# Recognition of an HTH cro/C1-type domain by a nanobody

The target was an HTH cro/C1-type domain-containing protein, possibly represented by just one domain, and the binder was a 121-residue nanobody.

Target sequence: MAISYKPLWHLLVEREMNKEDLKGAANITSNIVSRMSKNSYVNLESLEKICLALDCRIEDVIEIHRNEVE

Starting nanobody: EVQLLESGGGLVQPGGSLRLSCAASGFTSKDTSTYWVRQAPGKGPEWVSTINPRHGAGYYADSVKGRFTISRDNSKNTLYLQMNSLRAEDTAVYYCAKWVRPSRSRRTVYRGQGTLVTVSS

Computed backbone of the complex, before any changes:
Amino acid sequence: MAISYKPLWHLLVEREMNKEDLKGAANITSNIVSRMSKNSYVNLESLEKICLALDCRIEDVIEIHRNEVE
Amino acid sequence: EVQLLESGGGLVQPGGSLRLSCAASGFTSKDTSTYWVRQAPGKGPEWVSTINPRHGAGYYADSVKGRFTISRDNSKNTLYLQMNSLRAEDTAVYYCAKWVRPSRSRRTVYRGQGTLVTVSS
């Protein structure tokens, strides 16, 4: 799959947050954080919670990679 | 130009209280998050608190929950951190910071020079 949560991890570093801080701030479960660490899908509600808690946009949390030749 | 200026630090006894202020200027966006980070002597920076501008809810690191309260006065473009029941481990330089996205591919953190809080007998 082409989804990556690398933007989110970089955002946490920029704000001096760790994943436990994210979990508490966004009110998301350890399972959601684990899935994002593995670049697995999560529901849109979890993404909404993260964006509201961090006051950021969806592109600050995920990116979609396209690996095909243009 | 963009500026963040912290104030309100000082020396306080354990159990005491302080209120920190962060005045923001030069920002063109309103309702963007400003947050608090601290750095104790000899340690790395640590996120302390963020306020959600939409519903005003504060979020806190576990180490400060129940003792610190973040608030914002949008009319003065000022962020506050009310610190109660202070402990020696709260001794640090406190910074307010603002994360912004000036372009689709760039992100920038603005941070003030900090204000020192010392909790000591």
């Amino acid at each position: 799959m082409a989804i990556s949560y690398k933007p989110l991890w970089h955002l946490l570093v920029e704000r001096e947050m760790n994943k436990e801080d994210l979990k508490g701030a966004a009110n998301i479960t350890s399972n959601i954080v684990s899935r994002m660490s593995k670049n697995s899908y999560v529901n849109l509600e979890s993404l909404e919670k993260i964006c509201l808690a961090l006051d950021c946009r969806i592109e600050d949390v995920i990116e979609i990679h396209r690996n095909e030749v243009e | 130009e963009v500026q963040l200026l912290e104030s309100g630090g000082g020396l306080v006894q354990p159990g005491g209280s302080l209120r920190l202020s962060c005045a923001a200027s030069g920002f063109t966006s309103k309702d963007t998050s400003t947050y608090w980070v601290r750095q104790a002597p000899g340690k790395g920076p640590e996120w302390v608190s963020t306020i959600n501008p939409r519903h005003g809810a504060g979020y806190y690191a576990d180490s400060v929950k129940g003792r610190f309260t973040i608030s914002r006065d949008n009319s003065k473009n000022t962020l506050y951190l009310q610190m109660n029941s202070l402990r020696a481990e709260d001794t640090a330089v406190y910074y307010c910071a603002k994360w912004v996205r000036p372009s689709r591919s760039r992100r920038t953190v603005y941070r003030g020079q900090g204000t020192l809080v010392t909790v000591s007998s």

Residues are numbered sequentially along each chain, without an antibody scheme. All structures and binding outcomes were computer predictions, not measurements.

The target site combined a charged stretch, Glu14, Arg15 and Glu16, with a mostly acidic cluster of Asp55, Arg57, Glu59 and Asp60, and nonpolar surface at Leu11, Met17, Ala25 and Leu52. The nanobody met it with all three binding loops, CDR1 to CDR3, and with framework residues Val37, Pro45 and Trp47. Each candidate was built from and compared with the best design so far, initially the starting nanobody.

1. Tyr35→Asp, Arg54→Trp and Arg107→Gly were predicted to diminish binding greatly. Tyr35 in CDR1 had rested against target Arg15, Arg54 in CDR2 against target Leu52, and Arg107 in CDR3 had formed a salt bridge with target Glu14. Losing an aromatic face and a complementary charge may have been costly, but the candidate could not be placed reliably.

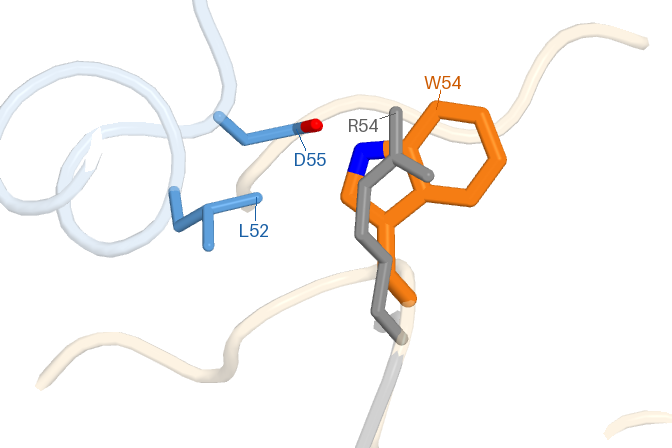
Arg54→Trp overlaid on the earlier pose near target Leu52 and Asp55, with the old side chain gray, the new orange and the target blue. Only one of the repeated predictions is pictured each time, with dashes for its possible hydrogen bonds; a bond that most other predictions lack is treated as absent in the text.

2. Asn52→Tyr, Tyr59→Asn and Arg101→His were predicted to be deleterious. In CDR2, Asn52 had hydrogen-bonded to the backbone of target Leu52, while Tyr59 covered target Ala25. In CDR3, Arg101 had paired with target Asp60, a role for which the shorter, mostly neutral histidine seemed poorly suited. The new contacts were uncertain.

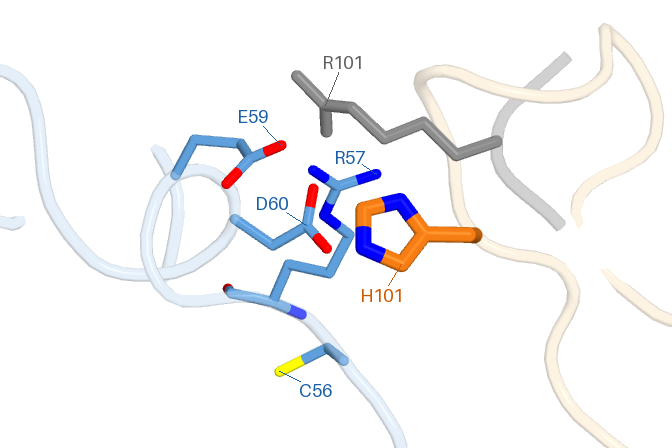
Arg101→His beside target Cys56, Arg57, Glu59 and Asp60.

3. The candidate carrying Tyr35→Lys and Arg107→Met was predicted to diminish binding. No dependable pose emerged, but lysine put a positive charge where a ring had met target Arg15, and methionine could not replace the salt bridge to target Glu14. Either change could have weakened the electrostatic match.

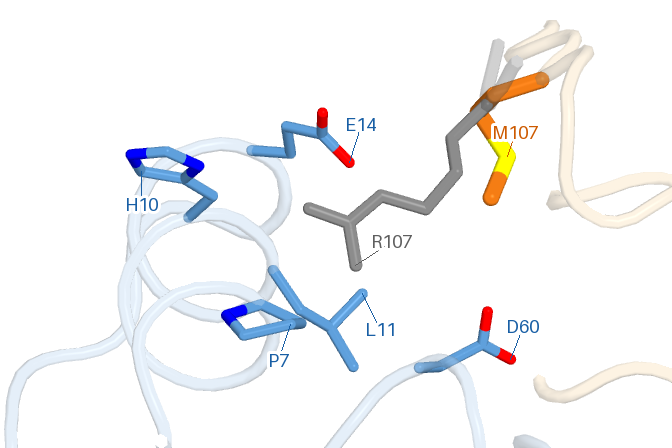
Arg107→Met overlaid on the earlier pose near target Leu11, Glu14 and Asp60.

4. Ser33→Ala and Thr34→Ser were predicted to boost binding greatly. Ala33 in CDR1 stayed against target Asp55 without the former backbone hydrogen bond, and position 34 had no persistent contact before or after. Binder Asp31 gained a salt bridge to target Arg57, Trp47 traded packing on target Glu16 for Ala25, and Tyr59 replaced Arg54 against target Leu52. The smaller side chains may have let the loops settle differently, although their effects were not separated. Both edits were carried forward.

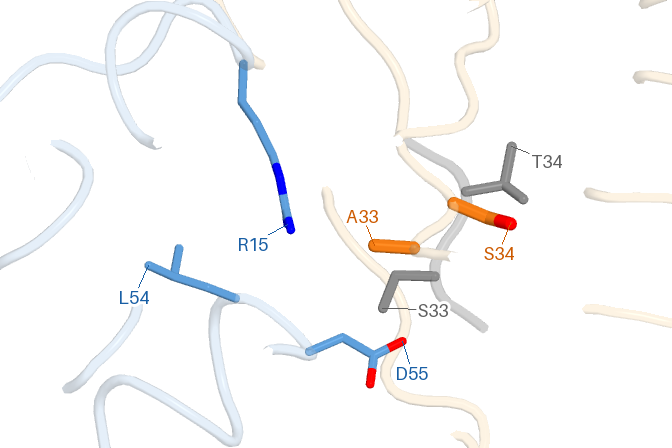
Ser33→Ala and Thr34→Ser with target Arg15, Leu54 and Asp55.

5. Thr32→Val, Tyr35→Asn and Pro53→Leu were predicted to be strongly deleterious. Position 35 lost contact with target Arg15, while target Asp55 lost the packing of Pro53 and a glancing contact from Thr32. Binder Asp31 also gave up its salt bridge, and CDR3 rearranged its contacts. A new hydrogen bond from Thr108 to target Glu14 apparently did not compensate.

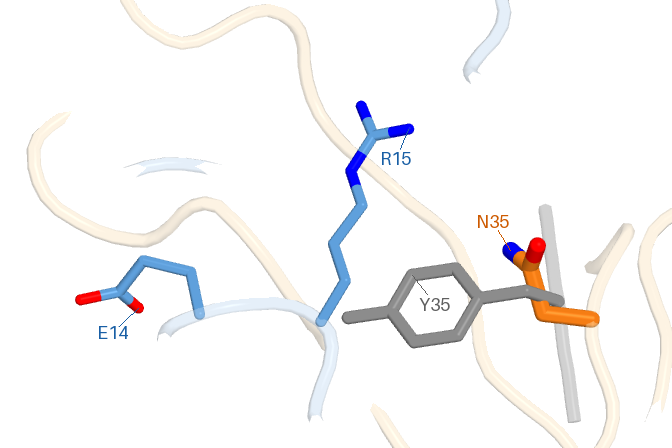
Tyr35→Asn beside target Glu14 and Arg15.

6. Together, Pro53→Leu, Tyr59→Trp and Trp99→Gln were predicted to diminish binding. Trp99 in CDR3 had spread across target Leu11, Arg15 and Asp60, whereas glutamine offered only hydrogen bonds to target Glu14 and Arg15. Leu53 merely grazed target Asp55. Trp59 preserved the tyrosine's contacts and added a hydrogen bond to the backbone of target Ala25. Lost packing probably outweighed the polar gains.

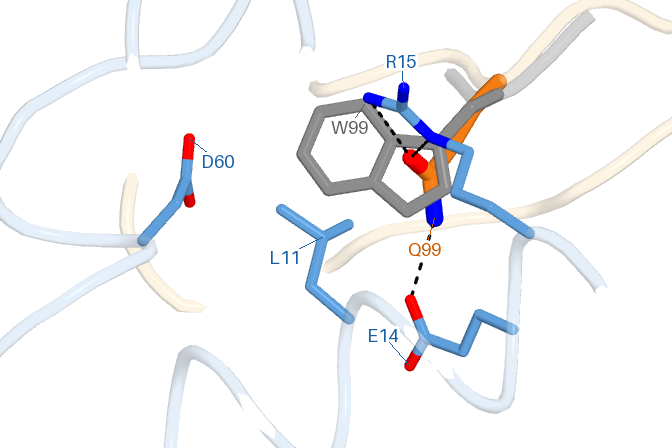
Trp99→Gln among target Leu11, Glu14, Arg15 and Asp60.

7. Asp31→Glu with Arg54→Trp was predicted to diminish binding sharply. Glu31 retained the salt bridge to target Arg57, and Trp54 brushed target Asp55 where arginine had no lasting contact. These small differences did not explain the large loss.

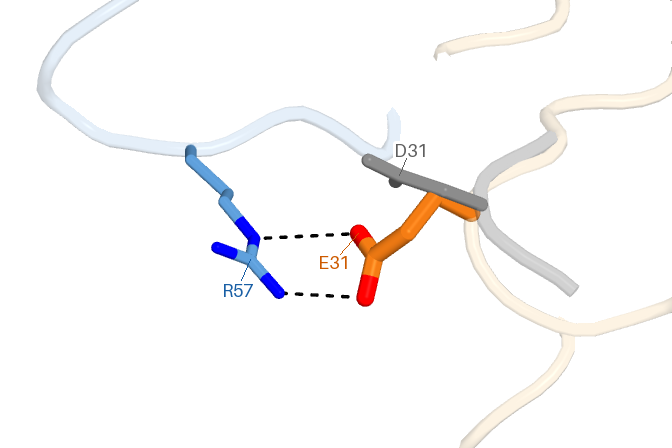
Asp31→Glu beside target Arg57.

8. For Asp31→Tyr and Tyr35→Trp, the prediction was strongly deleterious. Uncharged Tyr31 lost the salt bridge to target Arg57. Trp35 still lay against target Arg15, but binder Trp99 lost its hydrogen bond to target Glu14 and exchanged packing on target Asp60 for Cys56. Both the missing charge and crowding by the larger ring were plausible causes.

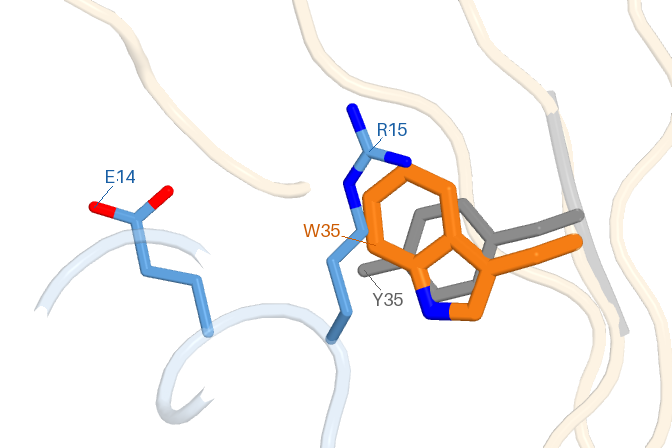
Tyr35→Trp beside target Glu14 and Arg15.

9. Ala33→Ser, Tyr35→Glu, Arg54→Ile and Arg104→Asn were predicted to diminish binding greatly, and left the binding mode uncertain. Neither arginine had held a steady contact, so suspicion fell on position 33, next to target Asp55, and position 35, next to target Arg15. Offering Arg15 an opposite charge did not rescue this combination.

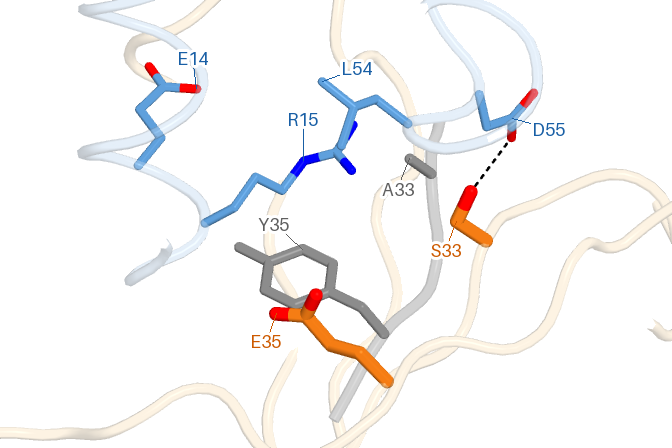
Ala33→Ser and Tyr35→Glu with target Glu14, Arg15, Leu54 and Asp55.

10. The combination of Tyr35→Met, Ile51→Arg and Tyr59→Trp was predicted to be highly deleterious. It gave no trustworthy pose. Trp59 had fitted against target Ala25, Leu52 and Ala53 in candidate 6, so likelier causes were the ring lost beside target Arg15 or the charge at position 51, where isoleucine had only skimmed target Asp55.

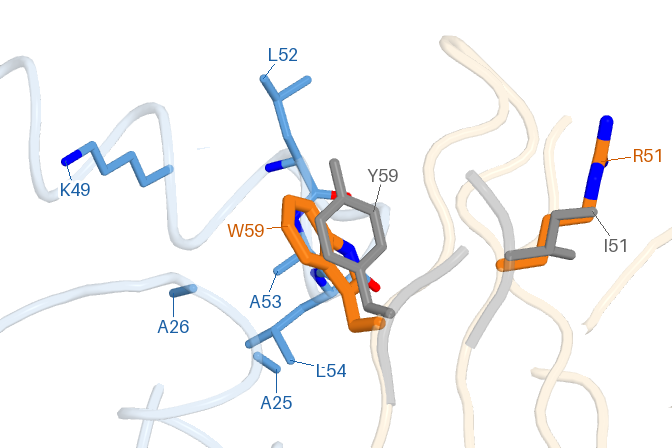
Tyr59→Trp and Ile51→Arg overlaid on the earlier pose near target Ala25, Leu52, Ala53 and Leu54.

11. Asp31→Ser, Arg101→Ala and Arg107→Lys were predicted to diminish binding severely. All three original residues had formed salt bridges: Asp31 with target Arg57, Arg101 with target Glu59 and Asp60, and Arg107 with target Glu14 and Asp60. Only lysine preserved a charge, suggesting that ion pairing mattered, although the new arrangement was unresolved.

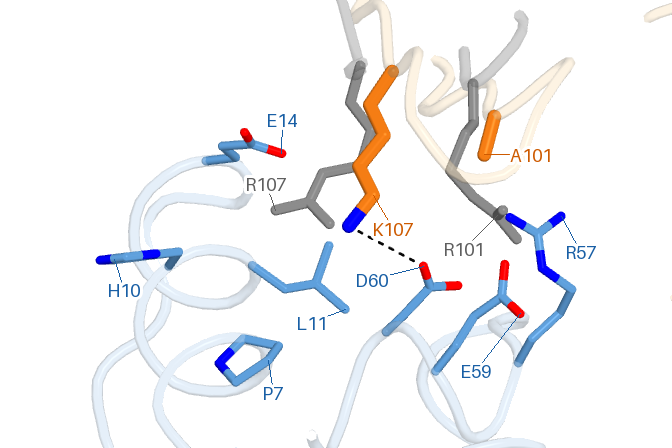
Arg107→Lys and Arg101→Ala with target Glu14, Arg57, Glu59 and Asp60.

12. A candidate with Tyr35→Asp, Thr50→Ser, Arg101→Tyr and Val109→Ile was predicted to be strongly deleterious. The edits at Thr50, on the fringe of contact, and Val109, against target Glu14, were conservative. Removing the partners of target Arg15, Glu59 and Asp60 seemed more damaging, but there was no reliable pose to confirm this.

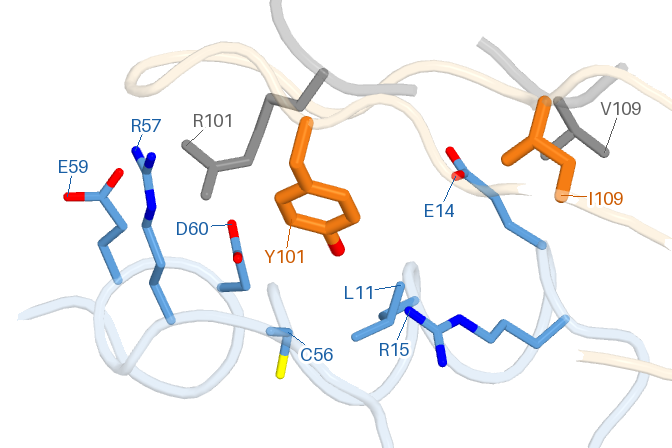
Arg101→Tyr and Val109→Ile with target Glu14, Arg15, Glu59 and Asp60.

13. Ala33→Val, Ile51→Asp, Arg101→Tyr and Arg107→Gly were predicted to diminish binding greatly. They removed both arginines that had paired with the target's acids, and put a branched side chain and a negative charge at positions bordering target Asp55. Crowding and poorer charge matching were possible, though the modelled complex was too uncertain to show either.

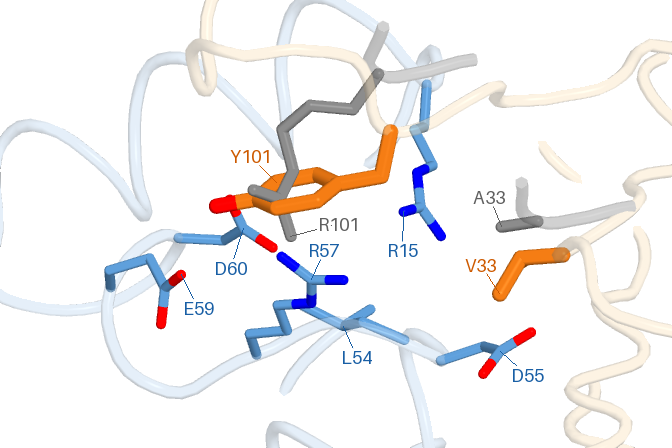
Arg101→Tyr and Ala33→Val overlaid on the earlier pose near target Asp55, Glu59 and Asp60.

14. Asn52→His and Arg101→Tyr were predicted to be highly deleterious. Asn52 had bonded to the backbone of target Leu52 while lying against target Asp55, a fit that the bulkier histidine might not reproduce. Tyrosine had no charge to offer target Glu59 and Asp60. Where the new side chains settled was unclear.

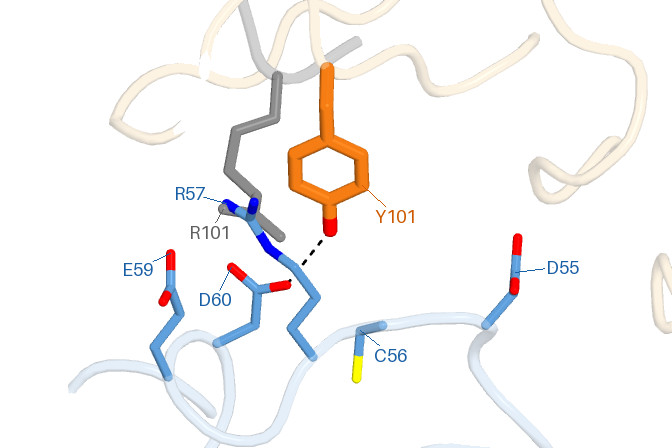
Arg101→Tyr beside target Asp55, Arg57, Glu59 and Asp60.

15. In combination, Ala33→Ile, Arg101→Lys and Arg107→Pro were predicted to diminish binding sharply, with no convincing pose. Isoleucine may have crowded target Asp55, and proline removed the salt bridges to target Glu14 and Asp60 while restricting the loop. Lysine kept the charge at 101 without arginine's forked hydrogen-bonding group, but could not be judged separately.

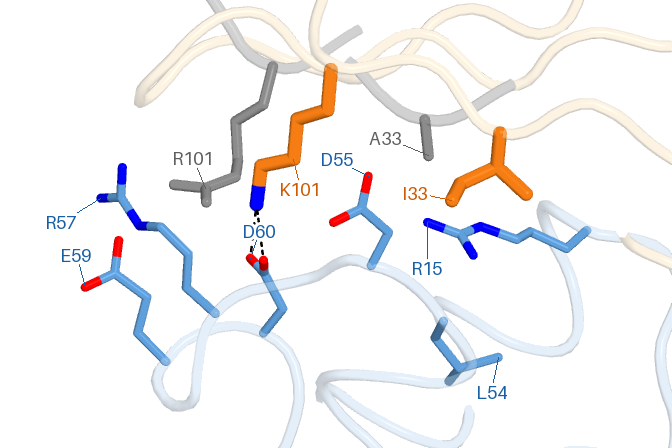
Ala33→Ile and Arg101→Lys with target Arg15, Asp55, Glu59 and Asp60.

16. Thr32→His, Pro53→Ser and Val109→Thr were predicted to be beneficial. Proline, which lacks a backbone NH, had simply rested on target Asp55, whereas serine hydrogen-bonded to it through both backbone and side chain. Thr109 likewise turned nonpolar contact with target Glu14 into a hydrogen bond, although binder Arg107 lost its bridge to that residue. Position 32 still only grazed target Asp55. Supplying donors to the two acids was the likely advantage, and all three edits were carried forward.

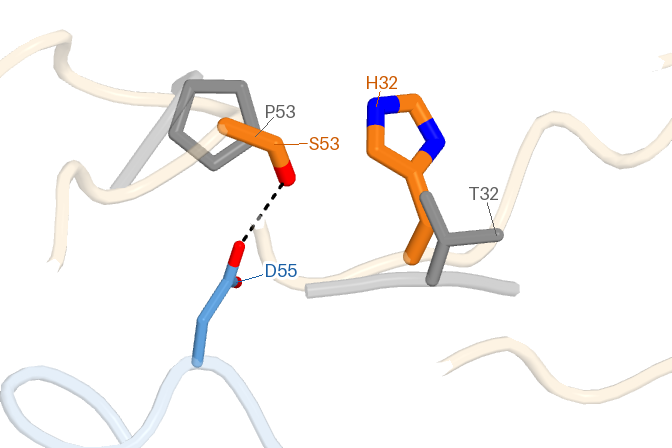
Pro53→Ser and Thr32→His beside target Asp55.

17. Ser29→Tyr, Ala33→Ser, Arg106→Ser and Thr108→Glu were predicted to diminish binding. Ser33 nevertheless added hydrogen bonds to target Arg15 and the backbone of target Leu54 and Asp55. The other new residues made no stable contact, although Thr108 had brushed target Glu14. Burying a hydroxyl, or making CDR3 less positive near an acidic surface, may have cost more than those bonds returned.

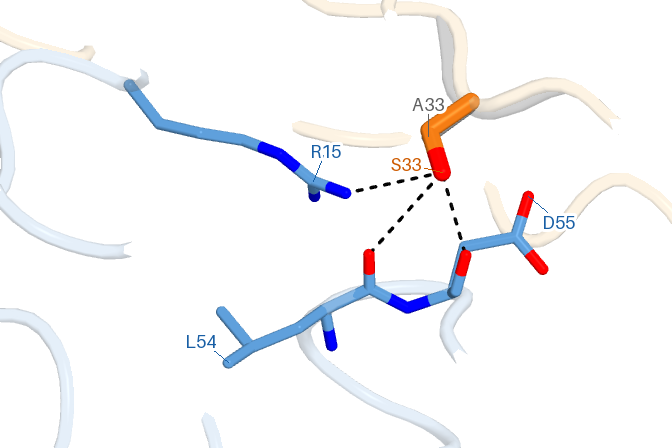
Ala33→Ser among target Arg15, Leu54 and Asp55.

18. Ser29→Tyr, His55→Thr, Ser105→Thr and Thr108→Lys were predicted to boost binding. Direct contacts did not explain why: positions 29 and 105 stayed unengaged, Thr55 lost a marginal contact with target Leu52, and position 108 still just skimmed target Glu14. Longer-range attraction by Lys108 would fit the opposite result with glutamate in candidate 17, but neither edit was isolated. All four edits entered the best design so far.

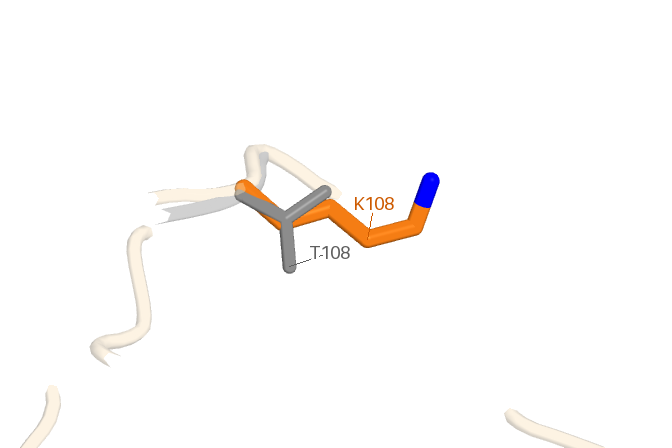
Thr108→Lys, with no target residue near enough to be drawn.

19. Thr50→Ser and Tyr59→Phe were predicted to be roughly neutral. Ser50 kept a faint contact with target Ala53, and Phe59 covered target Ala25, Leu52 and Ala53 as tyrosine had, suggesting that the ring mattered more than its hydroxyl. Binder Arg101 lost its bridge to target Glu59 without evident net cost. The edits were not retained.

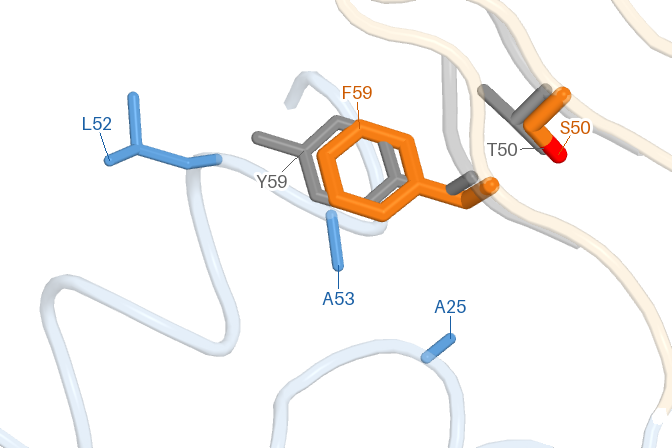
Tyr59→Phe and Thr50→Ser with target Ala25, Leu52 and Ala53.

Candidate 18, which included the edits of candidates 4 and 16, was the best overall. Its interface was modelled with confidence, and it was predicted to bind far better than the starting nanobody.

Final sequence: EVQLLESGGGLVQPGGSLRLSCAASGFTYKDHASYWVRQAPGKGPEWVSTINSRTGAGYYADSVKGRFTISRDNSKNTLYLQMNSLRAEDTAVYYCAKWVRPSRTRRKTYRGQGTLVTVSS

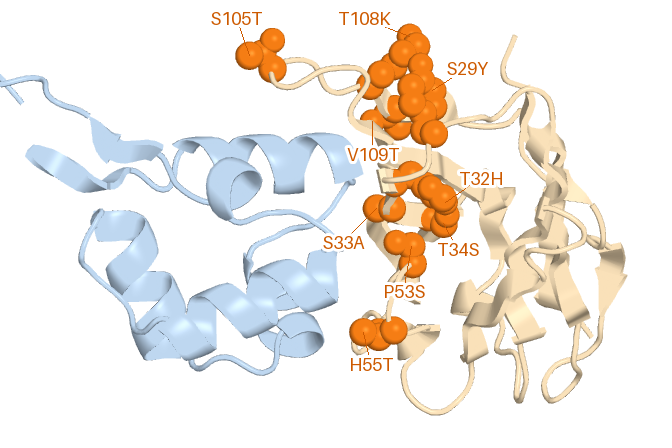
The final complex, with the target pale blue, the binder pale orange and side chains that differ from the start as orange spheres.

The predictions favored a binder with aromatic packing surrounded by matched polar groups. Tyr35 lay against target Arg15, Trp99 spanned target Leu11, Arg15, Cys56 and Asp60, and tyrosine or phenylalanine at 59 covered target Ala25, Leu52 and Ala53. Framework Trp47, never edited, bonded backbone to backbone with target Glu16. Aspartate at 31 paired with target Arg57, and arginines at 101 and 107 served the acidic patch around target Asp60. Near target Asp55, compact residues were preferred: alanine at 33, asparagine at 52 and a hydrogen-bonding serine at 53. Threonine at 109 supplied a similar donor to target Glu14.

The predictions disfavored candidates that replaced Tyr35 or Trp99, altered the salt-bridging residues, enlarged positions 33 or 52, or put a charge at 51. Because edits always came in groups, these preferences were inferences from combinations. Extra hydrogen bonds alone did not ensure better predicted binding, and the favored designs kept their aromatic packing and charge complementarity as well.